# Nanobody replacements against the small subunit of nitrite reductase

The target is the small subunit of a bacterial NADH-dependent nitrite reductase. The site considered here spans several strands, their neighbouring loops and a short helical stretch, and mixes hydrophobic, polar and basic side chains.

Target sequence: MSNWTKIVALNDIPKLGSRVVRSAKGEIAIFRTGDDRVFALHNACPHKGGPLSQGIVYGDKVACPLHGWKIGLADGNAEEPDEGHTACVAVKLEDGQVYLEL

Starting nanobody: QVQLVESGGGLVQAGGSLRLSCAASGSTSGILYMGWYRQAPGKQRELVAAINNYGFKIYGDFVKGRFTISRGNAKNTVYLQMNSLSVEDTAVYYCAADLELDPDIREIYWGQGTQVTVSS

Folding the sequences together gives this model.
């Protein structure tokens, strides 16, 4: 059964920034792009577990703060030549509110 | 609060070079990255370059090796050396400081911007 949990208003997430939430699935980072798209990833870089929430958000990517691995926000995949994956969390934006499927 | 002051913009011919400077003041201890974004009229603000406290550097894909970010001896100053400039580099360049604020919130502070104009 899919349950959408209301988390936060879009305007409470900084543009080109992030907000971390704790859930039963662990720490989840919610990113807001410059054009107001939202994405959610588990808050650990696939390389050595650095918190993606501290990374630089640009375009549709976040650069890991420890070693600069570029992680796609939509798919959680490390950009080549790096290899790795961070789990995505389903997210939707409805009437200015961000929901996660937890 | 962090205040950011940019300098070094101006008019340059295509193929030329400019060096931008940015100094941060105020409550700078929480800064994770400092860097540069740019915005041309009608376009979204895009990352040019950023450098963290350990010297890791990130560049936007369009930079293609033409620009170099560096930090000054005082860690609150960053520089952007821009070489091989083209008309597509014309934009307002904003210094940015990326801070981790309240629990689990990251925010970017912006300077007022400095205009870079590349003439053909």
């Amino acid at each position: 059964m899919s349950n959408w949990t209301k988390i936060v208003a879009l305007n409470d997430i900084p543009k080109l920034g992030s907000r971390v939430v704790r859930s039963a699935k662990g720490e989840i980072a919610i990113f807001r792009t410059g054009d107001d798209r939202v994405f959610a990833l588990h808050n650990a870089c696939p390389h050595k577990g650095g918190p993606l929430s501290q990374g630089i958000v640009y375009g549709d990517k976040v650069a890991c703060p420890l070693h600069g691995w570029k992680i796609g926000l939509a798919d959680g995949n490390a950009e080549e030549p790096d290899e790795g994956h961070t789990a995505c969390v389903a997210v939707k934006l409805e009437d200015g509110q961000v929901y996660l499927e937890l | 609060q962090v205040q950011l002051v940019e300098s070094g913009g101006g008019l340059v011919q295509a193929g030329g070079s400019l060096r931008l400077s940015c100094a941060a003041s105020g409550s700078t201890s929480g800064i994770l990255y400092m860097g540069w974004y740019r915005q041309a009229p009608g376009k979204q603000r895009e990352l040019v370059a950023a450098i963290n406290n350990y010297g890791f550097k990130i560049y936007g894909d369009f930079v293609k090796g033409r620009f170099t970010i560096s930090r000054g001896n005082a860690k609150n100053t960053v520089y952007l050396q821009m070489n091989s400039l083209s008309v597509e580099d014309t934009a307002v360049y904003y210094c940015a400081a990326d801070l981790e604020l309240d629990p689990d919130i990251r925010e970017i502070y912006w300077g007022q911007g400095t205009q870079v104009t590349v003439s053909s």

Numbering runs sequentially along each chain and follows no antibody scheme. However plausible they look, the structures and binding effects described here are computed, not measured. Each variant is compared with the parent sequence, the best design up to that point.

## Asp104→Val and Ile108→Phe

Together, Asp104→Val and Ile108→Phe in CDR3 are predicted to impair binding. They remove a charge and add hydrophobic bulk, but neither the starting nanobody nor the variant can be placed reliably on the target, so contacts offer no explanation.

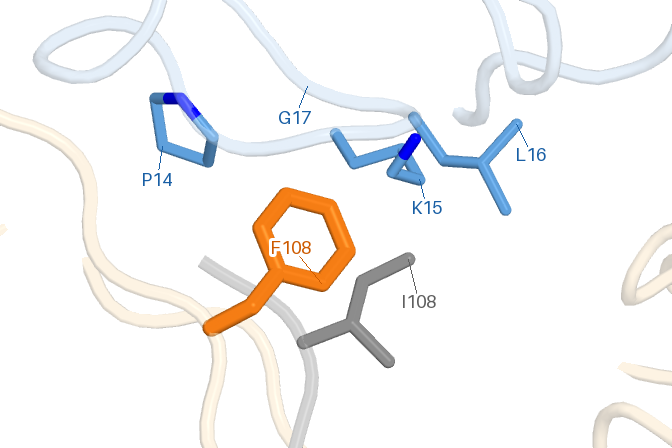
Ile108→Phe near target Pro14, Lys15 and Leu16, with the old side chain in gray, the new one in orange and target residues in blue. The close-ups each come from a single predicted structure, whose polar contacts are dashed; the discussion ignores those that don't recur across predictions.

## Asp104→Glu

With Asp104→Glu, predicted binding is weaker. The charge stays and the side chain grows by one methylene, but the binding mode remains unresolved.

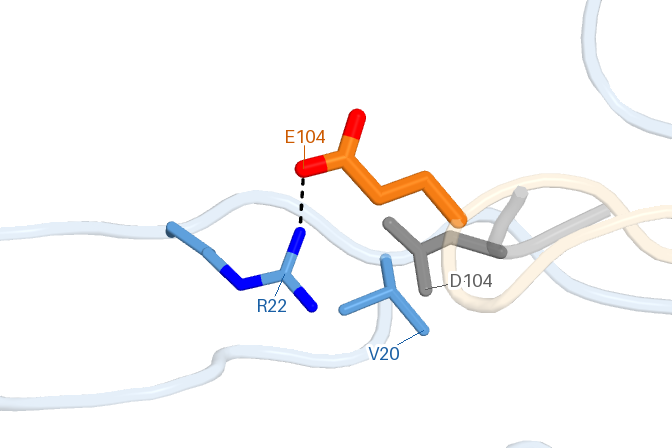
Asp104→Glu with target Val20 and Arg22.

## Ala50→Tyr and Asp104→Ile

Combining Ala50→Tyr in CDR2 with Asp104→Ile is predicted to be deleterious. Again there is no dependable geometry, and the effect of the added ring cannot be separated from that of the lost acid.

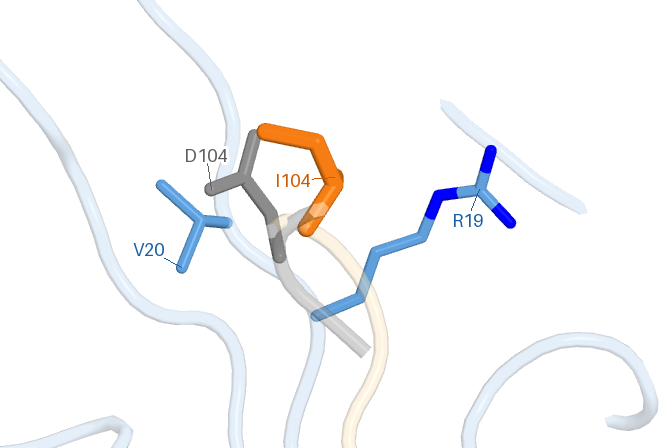
Asp104→Ile with target Arg19 and Val20.

## Arg106→Val and Glu107→Lys

The CDR3 pair Arg106→Val and Glu107→Lys is predicted to improve binding. A well-defined complex now appears: Val106 makes a main-chain hydrogen bond with the backbone of target Ser18, and Lys107 rests against target Pro14.

Valine favors an extended backbone, which may help CDR3 lie along the target strand, while the methylenes of lysine suit a proline ring. Either replacement could be responsible, and both enter the parent sequence.

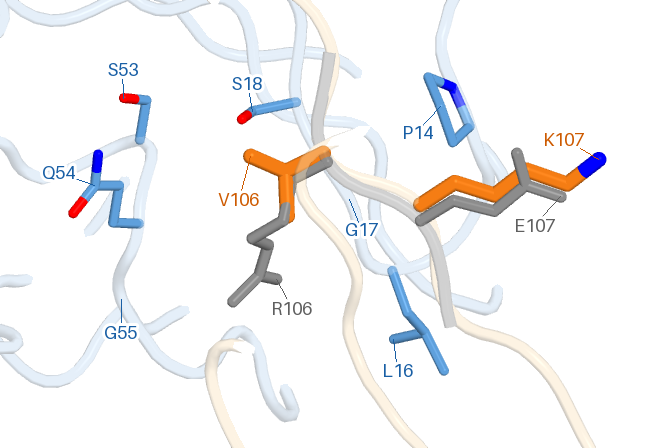
Arg106→Val and Glu107→Lys with target Pro14, Leu16, Ser18 and Ser53.

## Asp104→Glu and Val106→Pro

Predicted binding weakens with Asp104→Glu plus Val106→Pro. In the parent sequence, Asp104 pairs its backbone with target Val20 and forms a salt bridge to target Arg22, while Val106 pairs with target Ser18. The variant has no reliable placement. Proline lacks an amide hydrogen and could interrupt this pairing, though the longer acid may also contribute.

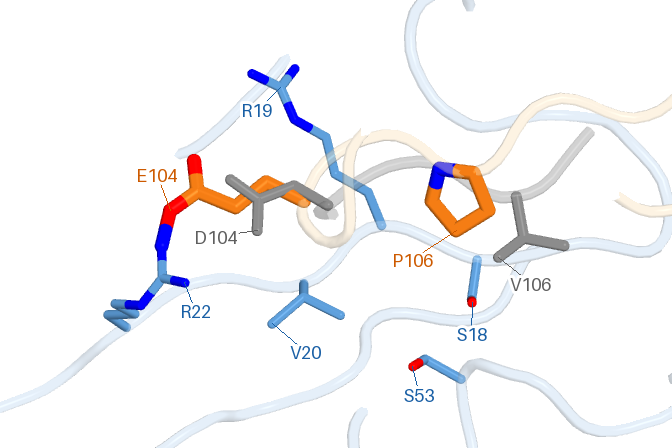
Asp104→Glu and Val106→Pro with target Ser18, Val20 and Arg22.

## Leu32→Val

Leu32→Val in CDR1 is predicted to impair binding. Leucine lies against target Gln54, and with valine the whole arrangement becomes uncertain. The shorter, β-branched side chain may be unable to reach that helical stretch.

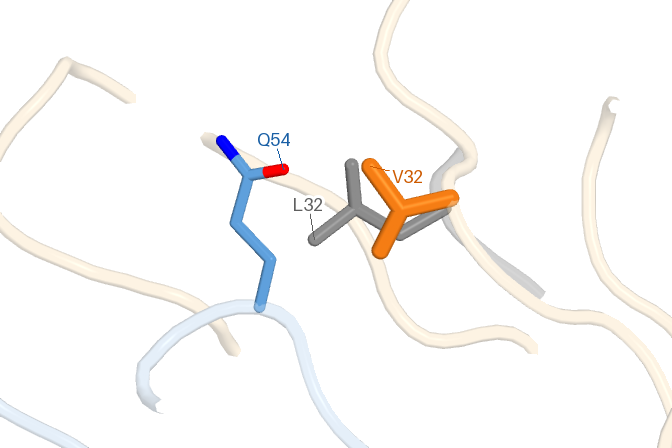
Leu32→Val beside target Gln54.

## Tyr33→Phe and Ile108→Tyr

Tyr33→Phe in CDR1 with Ile108→Tyr is predicted to be strongly deleterious. Beforehand, Tyr33 sits against target Ile56 and Ile108 only grazes target Lys15 and Leu16; afterwards, no convincing complex emerges. The lost hydroxyl at 33, the added bulk at 108 or both could be at fault.

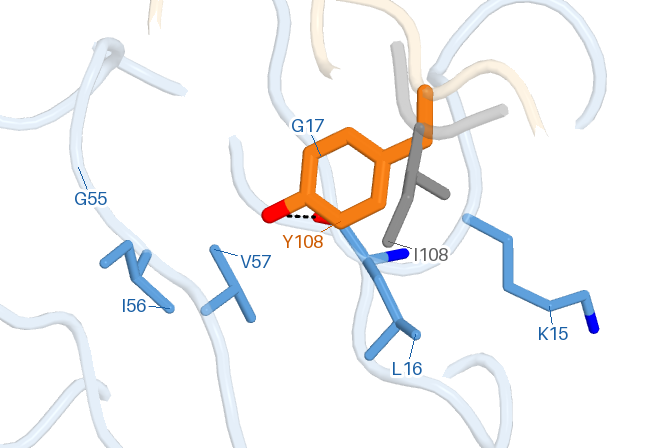
Ile108→Tyr with target Lys15, Leu16, Ile56 and Val57.

## Asp98→Ser

With Asp98→Ser, near the start of CDR3, predicted binding is much stronger. Aspartate only brushes target Gly55, and serine has no persistent target contact, so no new bond at this position explains the gain.

One reading is that a carboxylate at the interface loses water without finding a positive partner, a cost that a small neutral residue largely avoids. An effect on loop shape is also possible. Ser98 is carried forward.

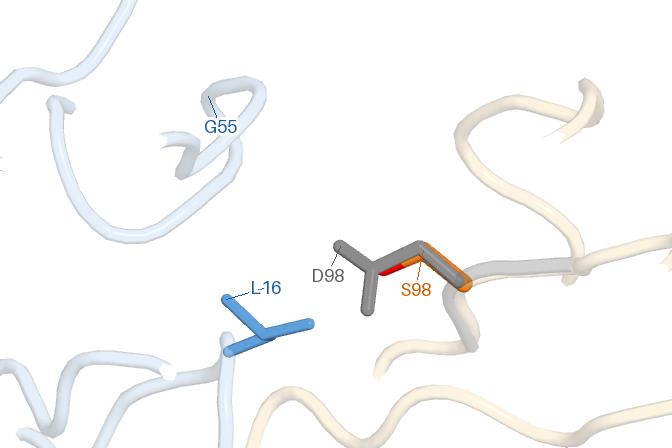
Asp98→Ser with target Leu16 and Gly55.

## Tyr33→Glu

Tyr33→Glu is predicted to impair binding severely. Glutamate still meets target Ile56, but puts a charge where an aromatic ring covered a hydrophobic side chain. Elsewhere, binder Tyr37 loses its hydrogen bond to the backbone of target Val57, and binder Ile58 leaves target Ile56. Binder Tyr54 gains contact with target Leu66, apparently too little to offset the disturbed patch.

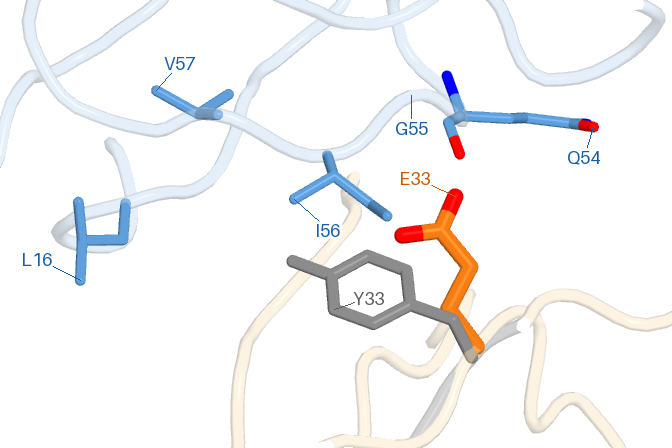
Tyr33→Glu with target Gln54, Gly55, Ile56 and Val57.

## Asn52→Asp and Asp104→Leu

The variant carrying Asn52→Asp in CDR2 and Asp104→Leu has weaker predicted binding. Asn52 hydrogen-bonds to the backbone of target Pro65, whereas aspartate, which cannot donate to a carbonyl, merely skims target Leu66. Leu104 keeps the backbone bond and packing with target Val20 but gives up the salt bridge to target Arg22.

The polar losses seem to outweigh new contacts from binder Tyr54 and Ile108 to target Leu66 and Leu16, respectively, though each replacement's share is unknown.

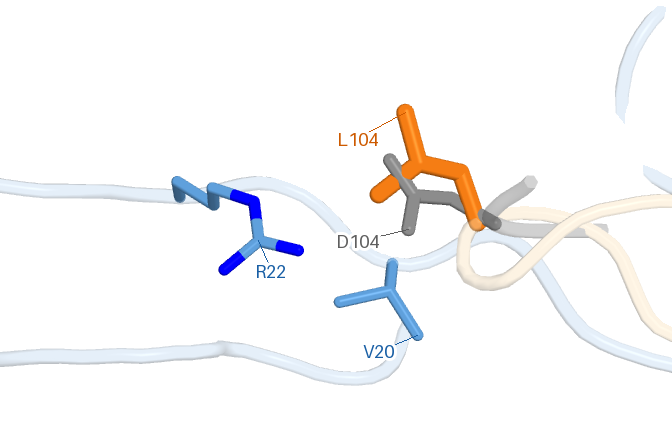
Asp104→Leu with target Val20 and Arg22.

## Tyr33→Val and Lys107→Leu

Predicted binding is far weaker after Tyr33→Val and Lys107→Leu. The original residues contact target Ile56 and Pro14, respectively, and the variant cannot be positioned with confidence. Every variant that alters Tyr33 fares poorly, suggesting that tyrosine itself matters, although only the glutamate replacement tests that position alone.

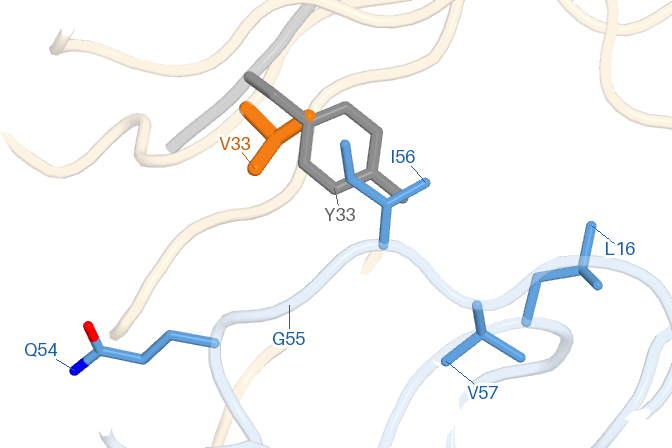
Tyr33→Val with target Leu16, Gly55 and Ile56.

## Phe56→Tyr

Phe56→Tyr in CDR2 is predicted to be neutral. Either ring lies against target His67 and Gly68, and the hydroxyl finds no evident partner. The parent sequence is unchanged.

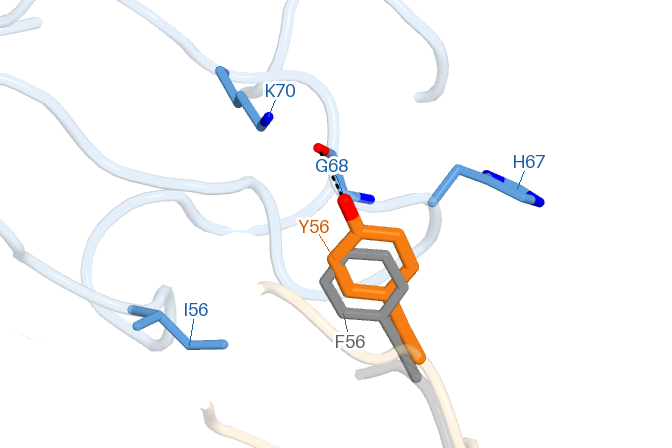
Phe56→Tyr with target His67, Gly68 and Lys70.

## Ile105→Met

Ile105→Met in CDR3 leaves predicted binding about the same. Both side chains contact target Pro14 and Arg19, so this spot seems to accept a branched or a flexible hydrophobic residue of similar size. Isoleucine stays.

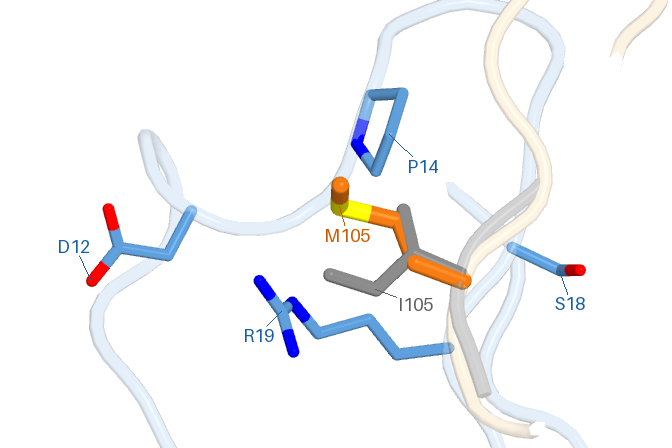
Ile105→Met with target Pro14, Ser18 and Arg19.

## Phe56→Val

Phe56→Val is predicted to be highly beneficial. Valine keeps the contact with target His67 and gives up that with Gly68. Meanwhile, binder Tyr54 comes against target Leu66, and binder Ile58 trades target Lys70 for Ala63. The smaller side chain plausibly lets CDR2 settle more snugly against this target loop. Val56 joins the parent sequence.

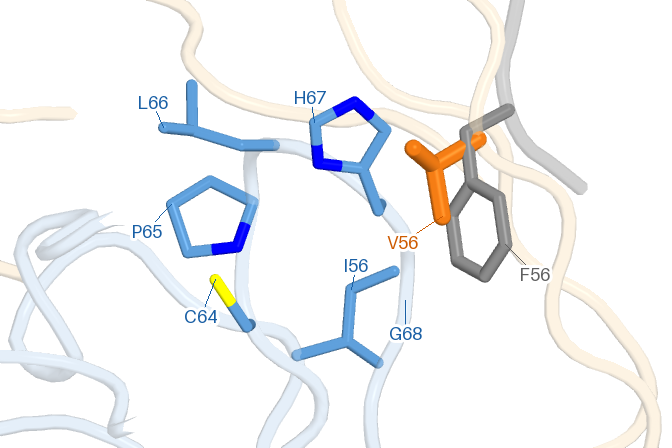
Phe56→Val with target Pro65, Leu66, His67 and Gly68.

## Asn52→Asp and Val56→Gly

Pairing Asn52→Asp with Val56→Gly is predicted to impair binding greatly. The hydrogen bond from position 52 to the backbone of target Pro65 gives way to a glancing contact, and glycine loses the packing with target His67. CDR2 thus loosens its hold on the same loop at both positions, and glycine may also make it more flexible.

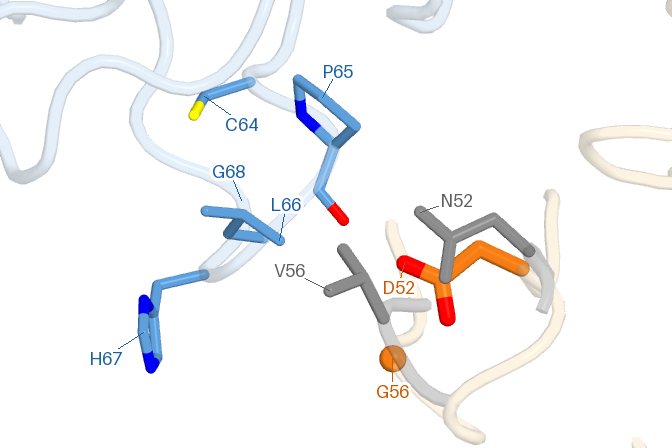
Val56→Gly and Asn52→Asp with target Pro65, Leu66 and His67.

## Val106→Asn

Val106→Asn is predicted to be deleterious. Asparagine retains the backbone pairing with target Ser18 and adds hydrogen bonds to that serine and to the backbone of target Ser53, so the contacts alone do not explain the result. Perhaps the new bonds fail to repay desolvation of the amide, or asparagine holds the extended conformation less well.

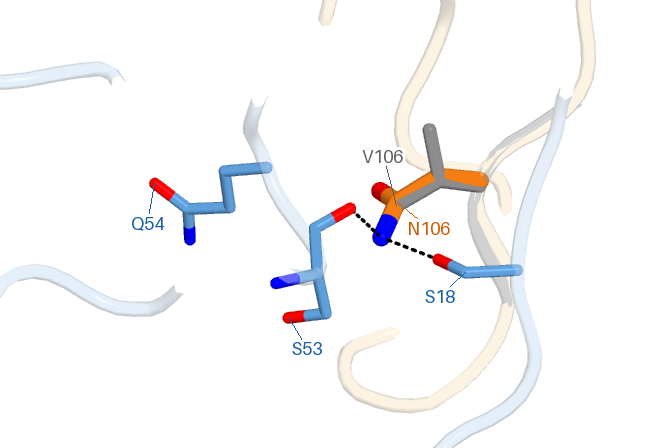
Val106→Asn with target Ser18, Ser53 and Gln54.

## Val56→Trp and Ile58→Val

With Val56→Trp and Ile58→Val in CDR2, predicted binding is much weaker. Tryptophan keeps contact with target His67 and adds packing and a hydrogen bond to the backbone at target Leu66. Val58 still meets target Tyr58 and Ala63 but no longer reaches target Ile56. Binder Leu47 now touches that isoleucine, and binder Asp61 forms a salt bridge with target Lys61.

Despite the additions, the large ring may seat CDR2 less well, or the shorter residue at 58 may leave the hydrophobic patch poorly filled. Neither replacement is kept.

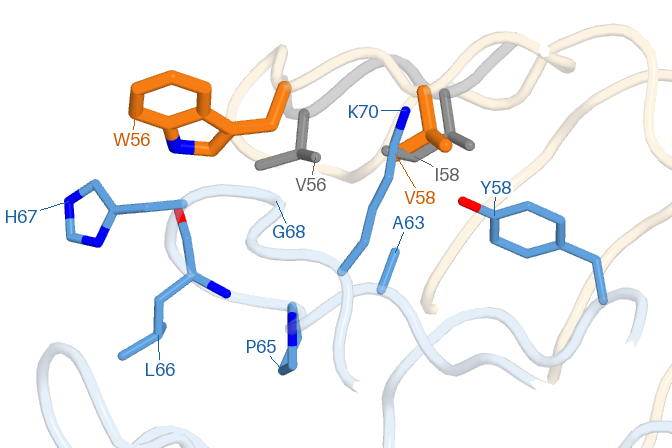
Ile58→Val and Val56→Trp with target Tyr58, Ala63, Leu66 and His67.

## The final design and what the target favors

The best design carries Phe56→Val, Asp98→Ser, Arg106→Val and Glu107→Lys. Its interface is confidently modelled, and its predicted binding is far stronger than that of the starting nanobody.

Final sequence: QVQLVESGGGLVQAGGSLRLSCAASGSTSGILYMGWYRQAPGKQRELVAAINNYGVKIYGDFVKGRFTISRGNAKNTVYLQMNSLSVEDTAVYYCAASLELDPDIVKIYWGQGTQVTVSS

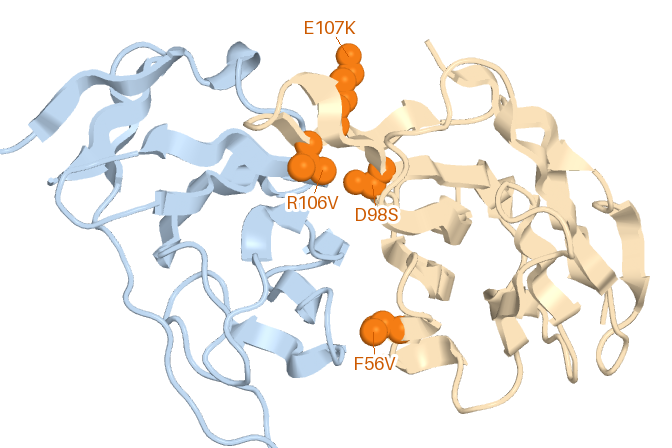
The whole final complex, with the target in pale blue, the binder in pale orange and side chains that differ from the start as orange spheres.

The predictions favor hydrophobic cover over target Ile56, supplied by binder Tyr33, Ala50 and Ile58, with binder Leu32 reaching target Gln54. The framework extends this surface: Tyr37 and Trp110 meet target Leu16, Tyr37 also bonds to the backbone of target Val57, and Leu47 lies against target Tyr58.

In CDR3, they favor backbone pairing with target Ser18 and Val20, with valine at 106 and an aspartate at 104 facing target Arg22. Lys107 and a medium-sized hydrophobic residue at 105 cover target Pro14, while neutral serine is preferred to aspartate at 98. In CDR2, they favor a hydrogen-bond donor at 52 for target Pro65, Tyr54 against target Leu66, and a compact valine at 56 against target His67.

The modelled results argue against an acid at binder positions 33 or 98, a shorter side chain at 32, an aromatic ring at 56 and asparagine at 106. Aspartate at 52, glycine at 56 and proline at 106 are also suspect, though each appears only alongside another replacement. Extra contacts alone do not ensure stronger predicted binding here, and the largest gains both come from making a side chain smaller.